# Reading a nanobody interface, replacement by replacement

The target was a putative enzyme from the Terrabacteria group; its sequence here may represent a single domain. The binding site spanned helices and neighboring loops, mixing charged side chains with a few hydrophobic ones. All structures and outcomes were computed rather than measured, with each effect judged by how a model rated the predicted interface.

Target sequence: MYNVPQAIGPYSPYRKAGTLLFTSGQLPIDPETNELEDTFTDQCKRSLMNIQSILEKENLKMEDVIKTTVLLKDLSDFDEVNRLFEDFFEEPYPARTAFEVSKLPKNAMIEIEAIAFLK

Starting binder, a nanobody (VHH) of 126 residues: QVQLVETGGGLVQPGGSLRLSCTASGFKVDLNAMNWVRQAPGKGLEWLSGIIGPGGITYYADSVKGRFTISRDNAKNTLYLQMNSLQPDDTAVYFCAKSRKYIPRYRGDLGLIEYWGQGTQVTVSS

Backbone model:
Amino acid sequence: MYNVPQAIGPYSPYRKAGTLLFTSGQLPIDPETNELEDTFTDQCKRSLMNIQSILEKENLKMEDVIKTTVLLKDLSDFDEVNRLFEDFFEEPYPARTAFEVSKLPKNAMIEIEAIAFLK
Amino acid sequence: QVQLVETGGGLVQPGGSLRLSCTASGFKVDLNAMNWVRQAPGKGLEWLSGIIGPGGITYYADSVKGRFTISRDNAKNTLYLQMNSLQPDDTAVYFCAKSRKYIPRYRGDLGLIEYWGQGTQVTVSS
């Protein structure tokens, strides 16, 4: 199952190098409708699930993620990010960078990229 | 407000087929971990099948693998269970359920179910 949004520019959804896999930043776009999800919670879930779908193309799981970078339009949503990370990850959690940005593509509220370890 | 409504149960002869439907409201089925669970008369709950996330990764209990197929229609926000080759042992109340956790190792963990439907009766009789 490889349901991720198609690339809309000169980038790859992911690349491999040595023992590492790098995803592009995943916008919260529903791959079936090509639309953003409405709420922050659904956007965060969609971005994480788009990452999960990328990993599955290489037979990897969310537990193989070692680093995430979370771009947020509004840091007041950070507690909800934490709540959802507990539902998508378990210990040891990936290392994480999170910060507020002035604008994301398509006026998204969140964008997430990940680095995973190849088995 | 979260609701799960099962339909499609009924009486069927051994070897027959039924398709169960579960219409969800208050959340999107493709953004959640969705399950089918059954309870046979006088028995405990048995997890049957799950589908997780937009990629639609499916899981099955050994007892139904190859006979039952979980699927969904995201536009209708509806979960399905296609049941083939039904036998009297498949007689049960069938529940649609939404669970926490999106991690495959927790599939089938009934303790993580957040919301249950009311159930639909399936009776397989000769």

Numbering ran sequentially along each chain, without an antibody scheme. Of the binder's three recognition loops, CDR1 lay against target D42, K45 and R46, CDR2 reached target M49, and CDR3 followed the target from E86 to E90. Each variant was made from, and compared with, the best design so far, called the incumbent.

## Y102N

Binder Y102, in CDR3, was replaced with asparagine. The tyrosine had hydrogen-bonded to target K45, rested against M49, D87 and F88, and shared a backbone hydrogen bond with D87. The variant came out ahead in the prediction and became the incumbent.

N102 kept the backbone bond and the F88 contact but gave up K45 and M49. Elsewhere, binder P54 and I103 gained contact with target Q52 and D87, respectively, while binder L31 and I57 lost their packing against target E37 and E56. A smaller side chain may have let the nanobody settle differently.

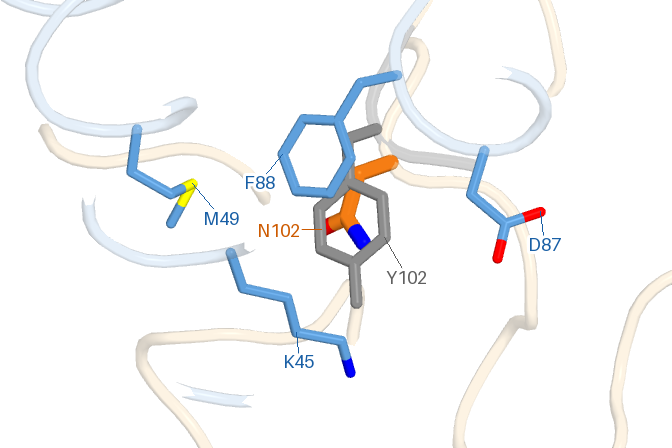
Y102N with target K45, M49, D87 and F88, showing the old side chain in gray, the new one in orange and target residues in blue. Dashes in these pictures mark polar contacts in a single prediction; the text follows the consensus of the predictions, so the two can differ.

## I103R

Arginine replaced binder I103, a CDR3 residue that had nestled against target D87, F88, F89 and E90. The modelled interaction got far weaker, and the incumbent stayed.

The model could not place this variant reliably, so there were no new contacts to interpret. Although the nearby acids might seem inviting to arginine, the position probably called for compact hydrophobic packing.

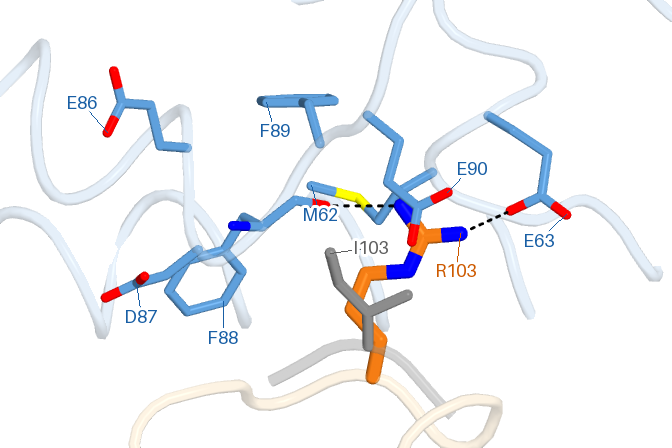
I103R with target M62, E63 and E86 through E90.

## Y106A

Binder Y106, whose place in CDR3 put it against target E90, became alanine. This replacement was predicted to diminish binding greatly and was not kept.

A106 had no consistent contact with the target, and packing against target D87 passed from binder I103 to K101. Removing the ring likely cost a useful contact surface and may have disturbed the loop.

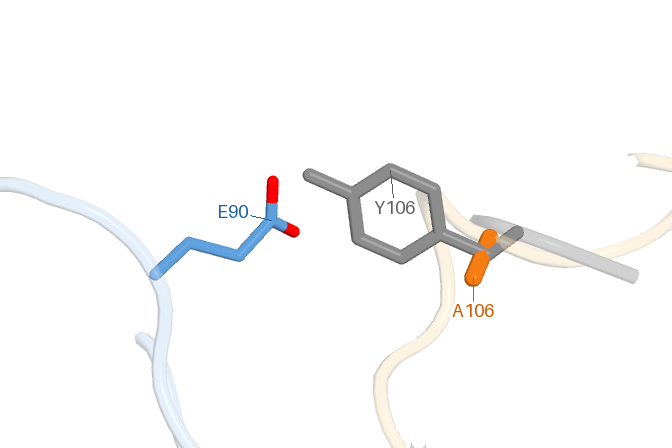
Y106A beside target E90.

## P54E

In CDR2, binder P54 had touched target M49, Q52 and S53. With glutamate in its place, the variant came out behind in the prediction, so proline remained.

E54 lay against target P31 and M49 and formed a salt bridge with R46, while binder I57 picked up target Y2. However, the new negative charge also sat near target D30. That repulsion, together with the cost of stripping water from a carboxylate, may have outweighed the salt bridge.

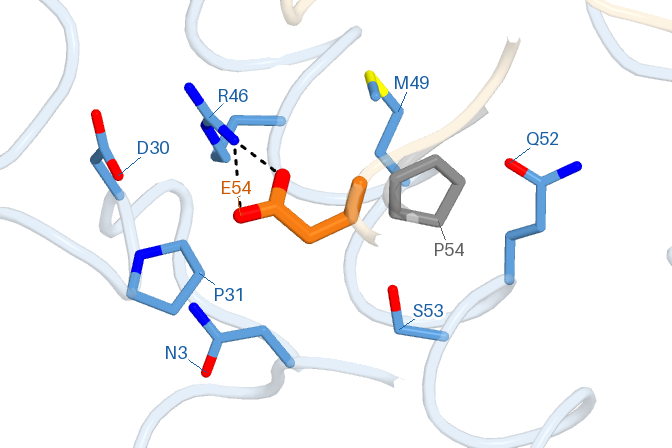
P54E with target N3, D30, P31, R46, M49, Q52 and S53.

## P54Q + L112N

The same proline, against target M49, Q52 and S53, became glutamine, while binder L112, a CDR3 residue without a regular target partner, became asparagine. The pair was predicted to boost binding, and both replacements entered the incumbent.

Q54 touched target P31 and M49 and hydrogen-bonded to R46, N50, S53 and the backbone of N3. Glutamine offered the reach of glutamate without its charge, and its amide could both donate and accept hydrogen bonds. That made it the likelier contributor, since binder N112 found no lasting contact, but neither replacement was tested alone.

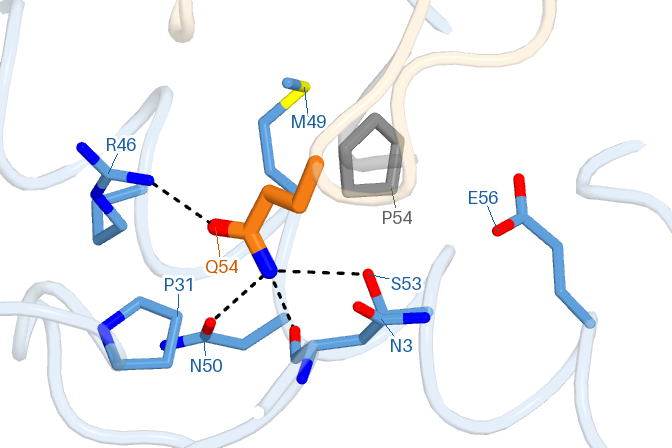
P54Q with target N3, P31, R46, M49, N50, S53 and E56.

## I103N + R105K

In CDR3, asparagine replaced binder I103, then resting on target D87, F88 and E90, and lysine replaced binder R105, which had formed a salt bridge with E90. The variant was expected to be a weaker binder and was set aside.

N103 traded the packing for a hydrogen bond to target E63, and K105 touched E90 without a salt bridge. Binder K101 also lost its hydrogen bond to the backbone of target E86. Either the missing hydrophobic contact or the lost polar links could have been responsible.

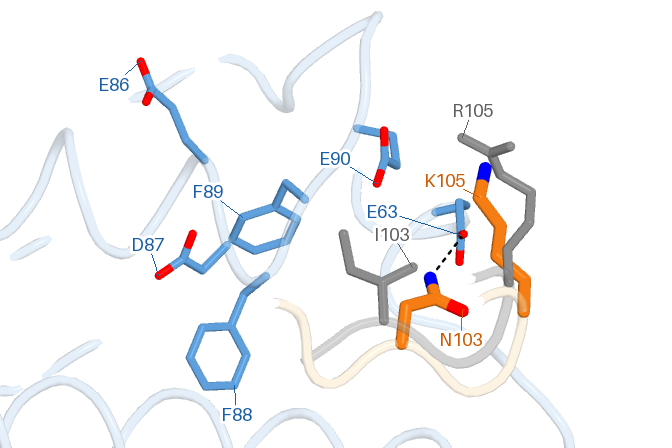
I103N + R105K with target E63 and E86 through E90.

## L31H

Histidine replaced binder L31, which had sat in CDR1 against target D42, K45 and R46. By the model, this variant was much less likely to bind, and leucine was retained.

No dependable bound arrangement emerged. Charged residues such as lysine and arginine have long hydrocarbon stems, and leucine probably fitted against these better than a flat, polar ring could.

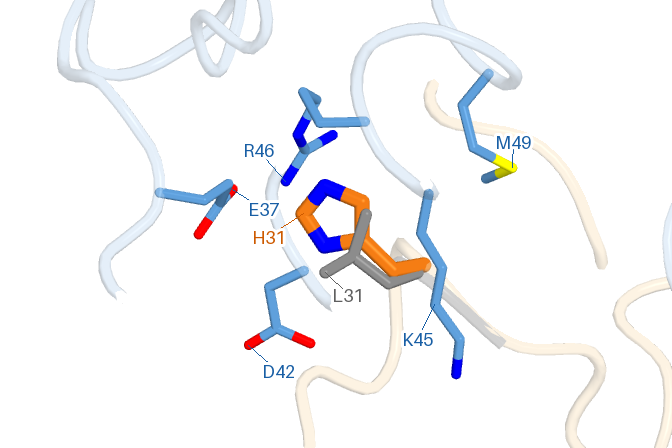
L31H, laid onto the earlier design's pose, with target E37, D42, K45, R46 and M49.

## Y106F

Binder Y106, which by then both leaned on target E90 and hydrogen-bonded to it, became phenylalanine. Predicted binding was essentially unchanged, and the incumbent kept its tyrosine.

F106 still lay against E90 but lacked the hydroxyl needed for the hydrogen bond. Taken with Y106A, this suggested that the ring mattered much more than the hydroxyl.

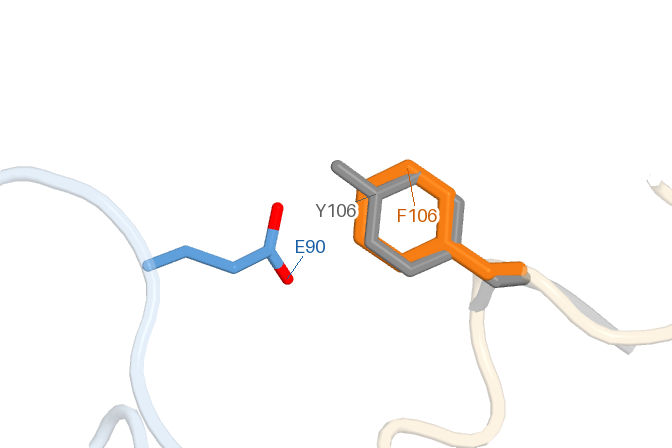
Y106F beside target E90.

## G53V

Valine replaced binder G53, a CDR2 residue that had only grazed target M49 and Q52. The modelled interaction got weaker, so glycine stayed.

V53 pressed against M49, while binder K28 lost a salt bridge with target D30. Glycine takes little room and permits backbone angles that valine resists, so the new contact may have come at the price of a strained or shifted loop.

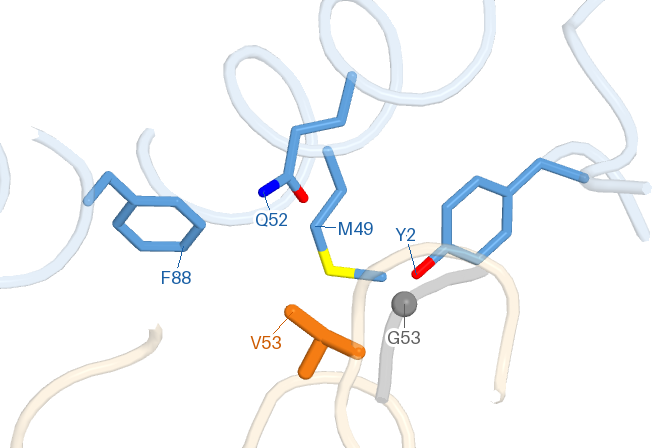
G53V with target Y2, M49, Q52 and F88.

## N102S + R105F

Binder N102 became serine and R105 became phenylalanine. The asparagine had touched target F88 and shared a backbone bond with D87, while the arginine had paired with E90. This variant came out far behind in the prediction and was dropped.

S102 touched target D87 and F88 and hydrogen-bonded to their backbones, and F105 spread across D87 through E90. Binder I103 exchanged target D87 for M49, binder P104 reached target F88, and binder K101 lost its bond to target E86. The added packing evidently did not make up for the lost salt bridge or an apparent shift of CDR3, though the two replacements' effects could not be separated.

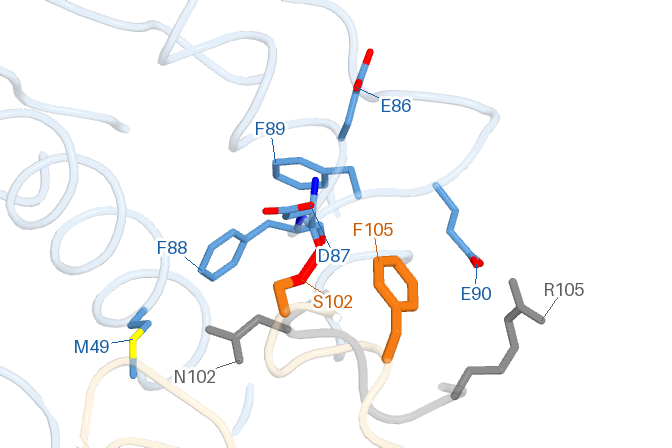
N102S + R105F with target M49 and E86 through E90.

## N32W + I103Y

Tryptophan replaced binder N32, a CDR1 residue hydrogen-bonded to target K45, and tyrosine replaced binder I103, seated on target D87, F88 and E90. Together they were predicted to diminish binding sharply, and neither was kept.

The modelled complex was too uncertain to read. Either bulky ring might have crowded a close-fitting part of the interface.

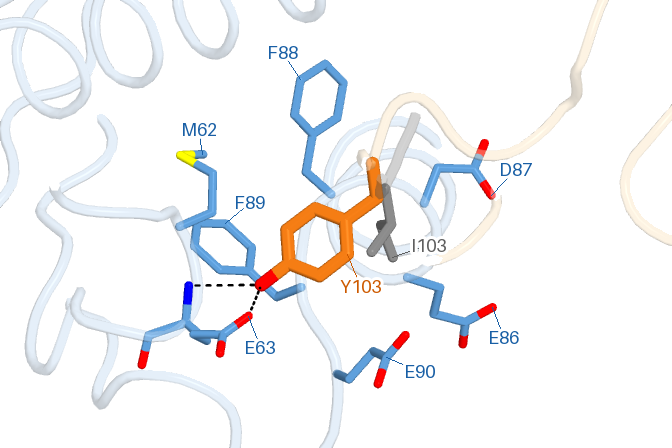
I103Y with target M62, E63 and E86 through E90.

## I57W + R100K

Binder I57, in CDR2 and just brushing target E56, became tryptophan, while binder R100, in CDR3 and salt-bridged to target D87, became lysine. The variant finished about level in the prediction, leaving the incumbent in place.

W57 lay against E56 and hydrogen-bonded to it, and K100 preserved the salt bridge. Lysine seemed an adequate stand-in and the extra contact of little value, although opposing effects could have cancelled.

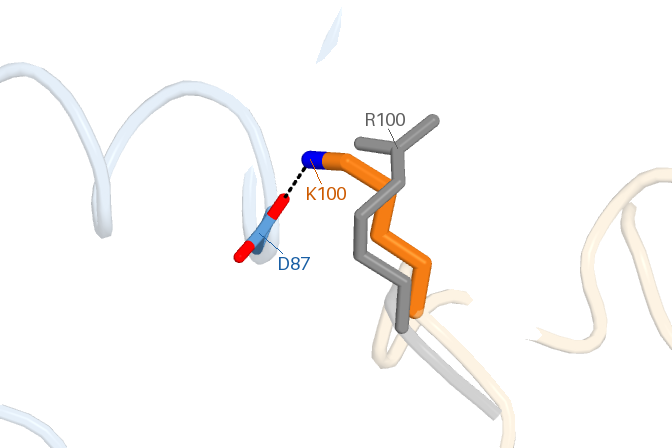
R100K beside target D87.

## R107M

Methionine replaced binder R107, a CDR3 residue with no persistent contact on the target. The variant was expected to be a stronger binder and became the incumbent.

M107 had no regular partner either, so the contacts did not explain the result. Removing a charge may have changed the loop's preferred shape.

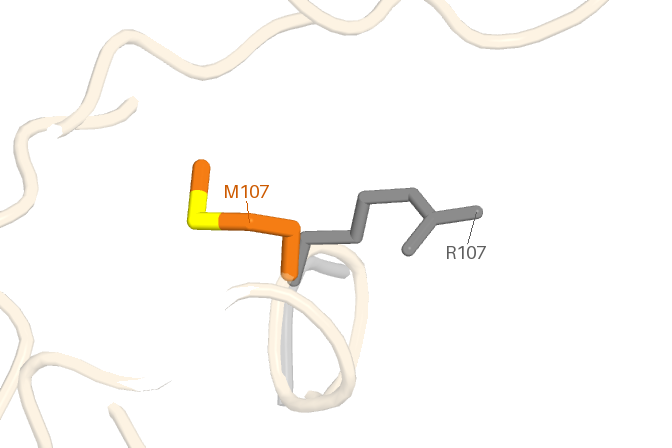
R107M, with no target residue near enough to be drawn.

## L31A + R100H

Binder L31, then against target D42, K45, R46 and M49, became alanine, and binder R100, paired with target D87, became histidine. The model made this variant far less likely to bind, and the incumbent stood.

Its position on the target could not be settled. Alanine lacks most of leucine's hydrophobic surface, and histidine is shorter than arginine and usually neutral, so both parts of the interface may have suffered.

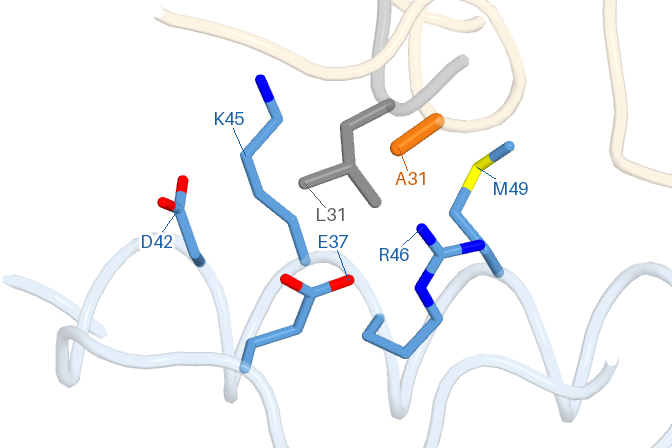
L31A with target E37, D42, K45, R46 and M49.

## I103V + R105Y

Valine replaced binder I103, which had covered target D87 through E90, and tyrosine replaced binder R105, which had rested on E90 and formed a salt bridge with it. The modelled interaction got much weaker, and the pair was not carried forward.

V103 retained only target F88, and Y105 had no stable contact, although binder Q54 gained a hydrogen bond to the backbone of target M49. Reduced packing and the missing salt bridge were both plausible causes.

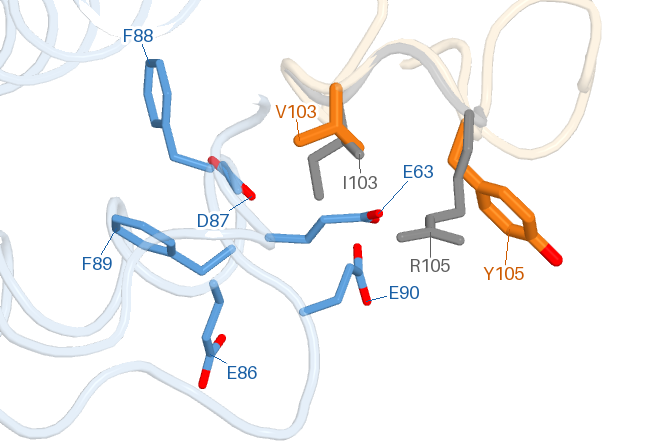
I103V + R105Y with target E63 and E86 through E90.

## The final design and what the target favored

The best design overall carried P54Q + Y102N + R107M + L112N. It came out far ahead of the start in the prediction, with a confidently modelled interface.

Final binder: QVQLVETGGGLVQPGGSLRLSCTASGFKVDLNAMNWVRQAPGKGLEWLSGIIGQGGITYYADSVKGRFTISRDNAKNTLYLQMNSLQPDDTAVYFCAKSRKNIPRYMGDLGNIEYWGQGTQVTVSS

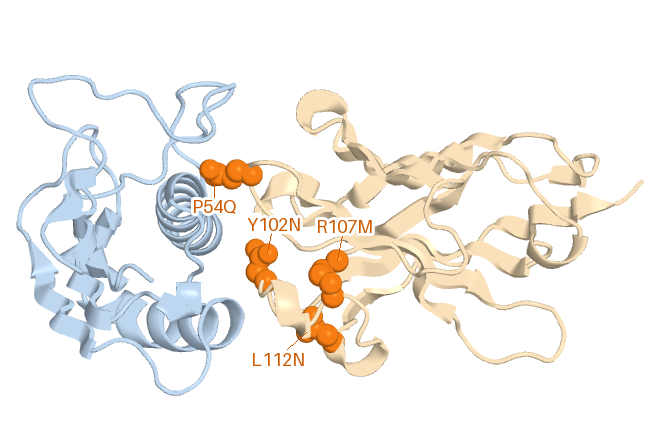
The final complex, with the target in pale blue, the binder in pale orange and side chains that differ from the start as orange spheres.

On the target's helical stretch from D42 to S53, the predictions favored leucine at binder position 31, glycine at 53 and, most likely, a neutral amide at 54 able to hydrogen-bond in several directions. Along target E86 to E90, they favored asparagine over tyrosine at binder position 102, isoleucine at 103 and an aromatic ring at 106. Paired replacements also pointed, less firmly, to a positive charge at 100 and arginine at 105, facing target D87 and E90. Away from direct contact, methionine was preferred to arginine at binder position 107.

The predictions argued against a polar ring at 31, a branched side chain at 53, an acid at 54 and loss of the ring at 106. Every variant that replaced binder L31, I103 or R105 was modelled as weaker, so those were the contacts to preserve.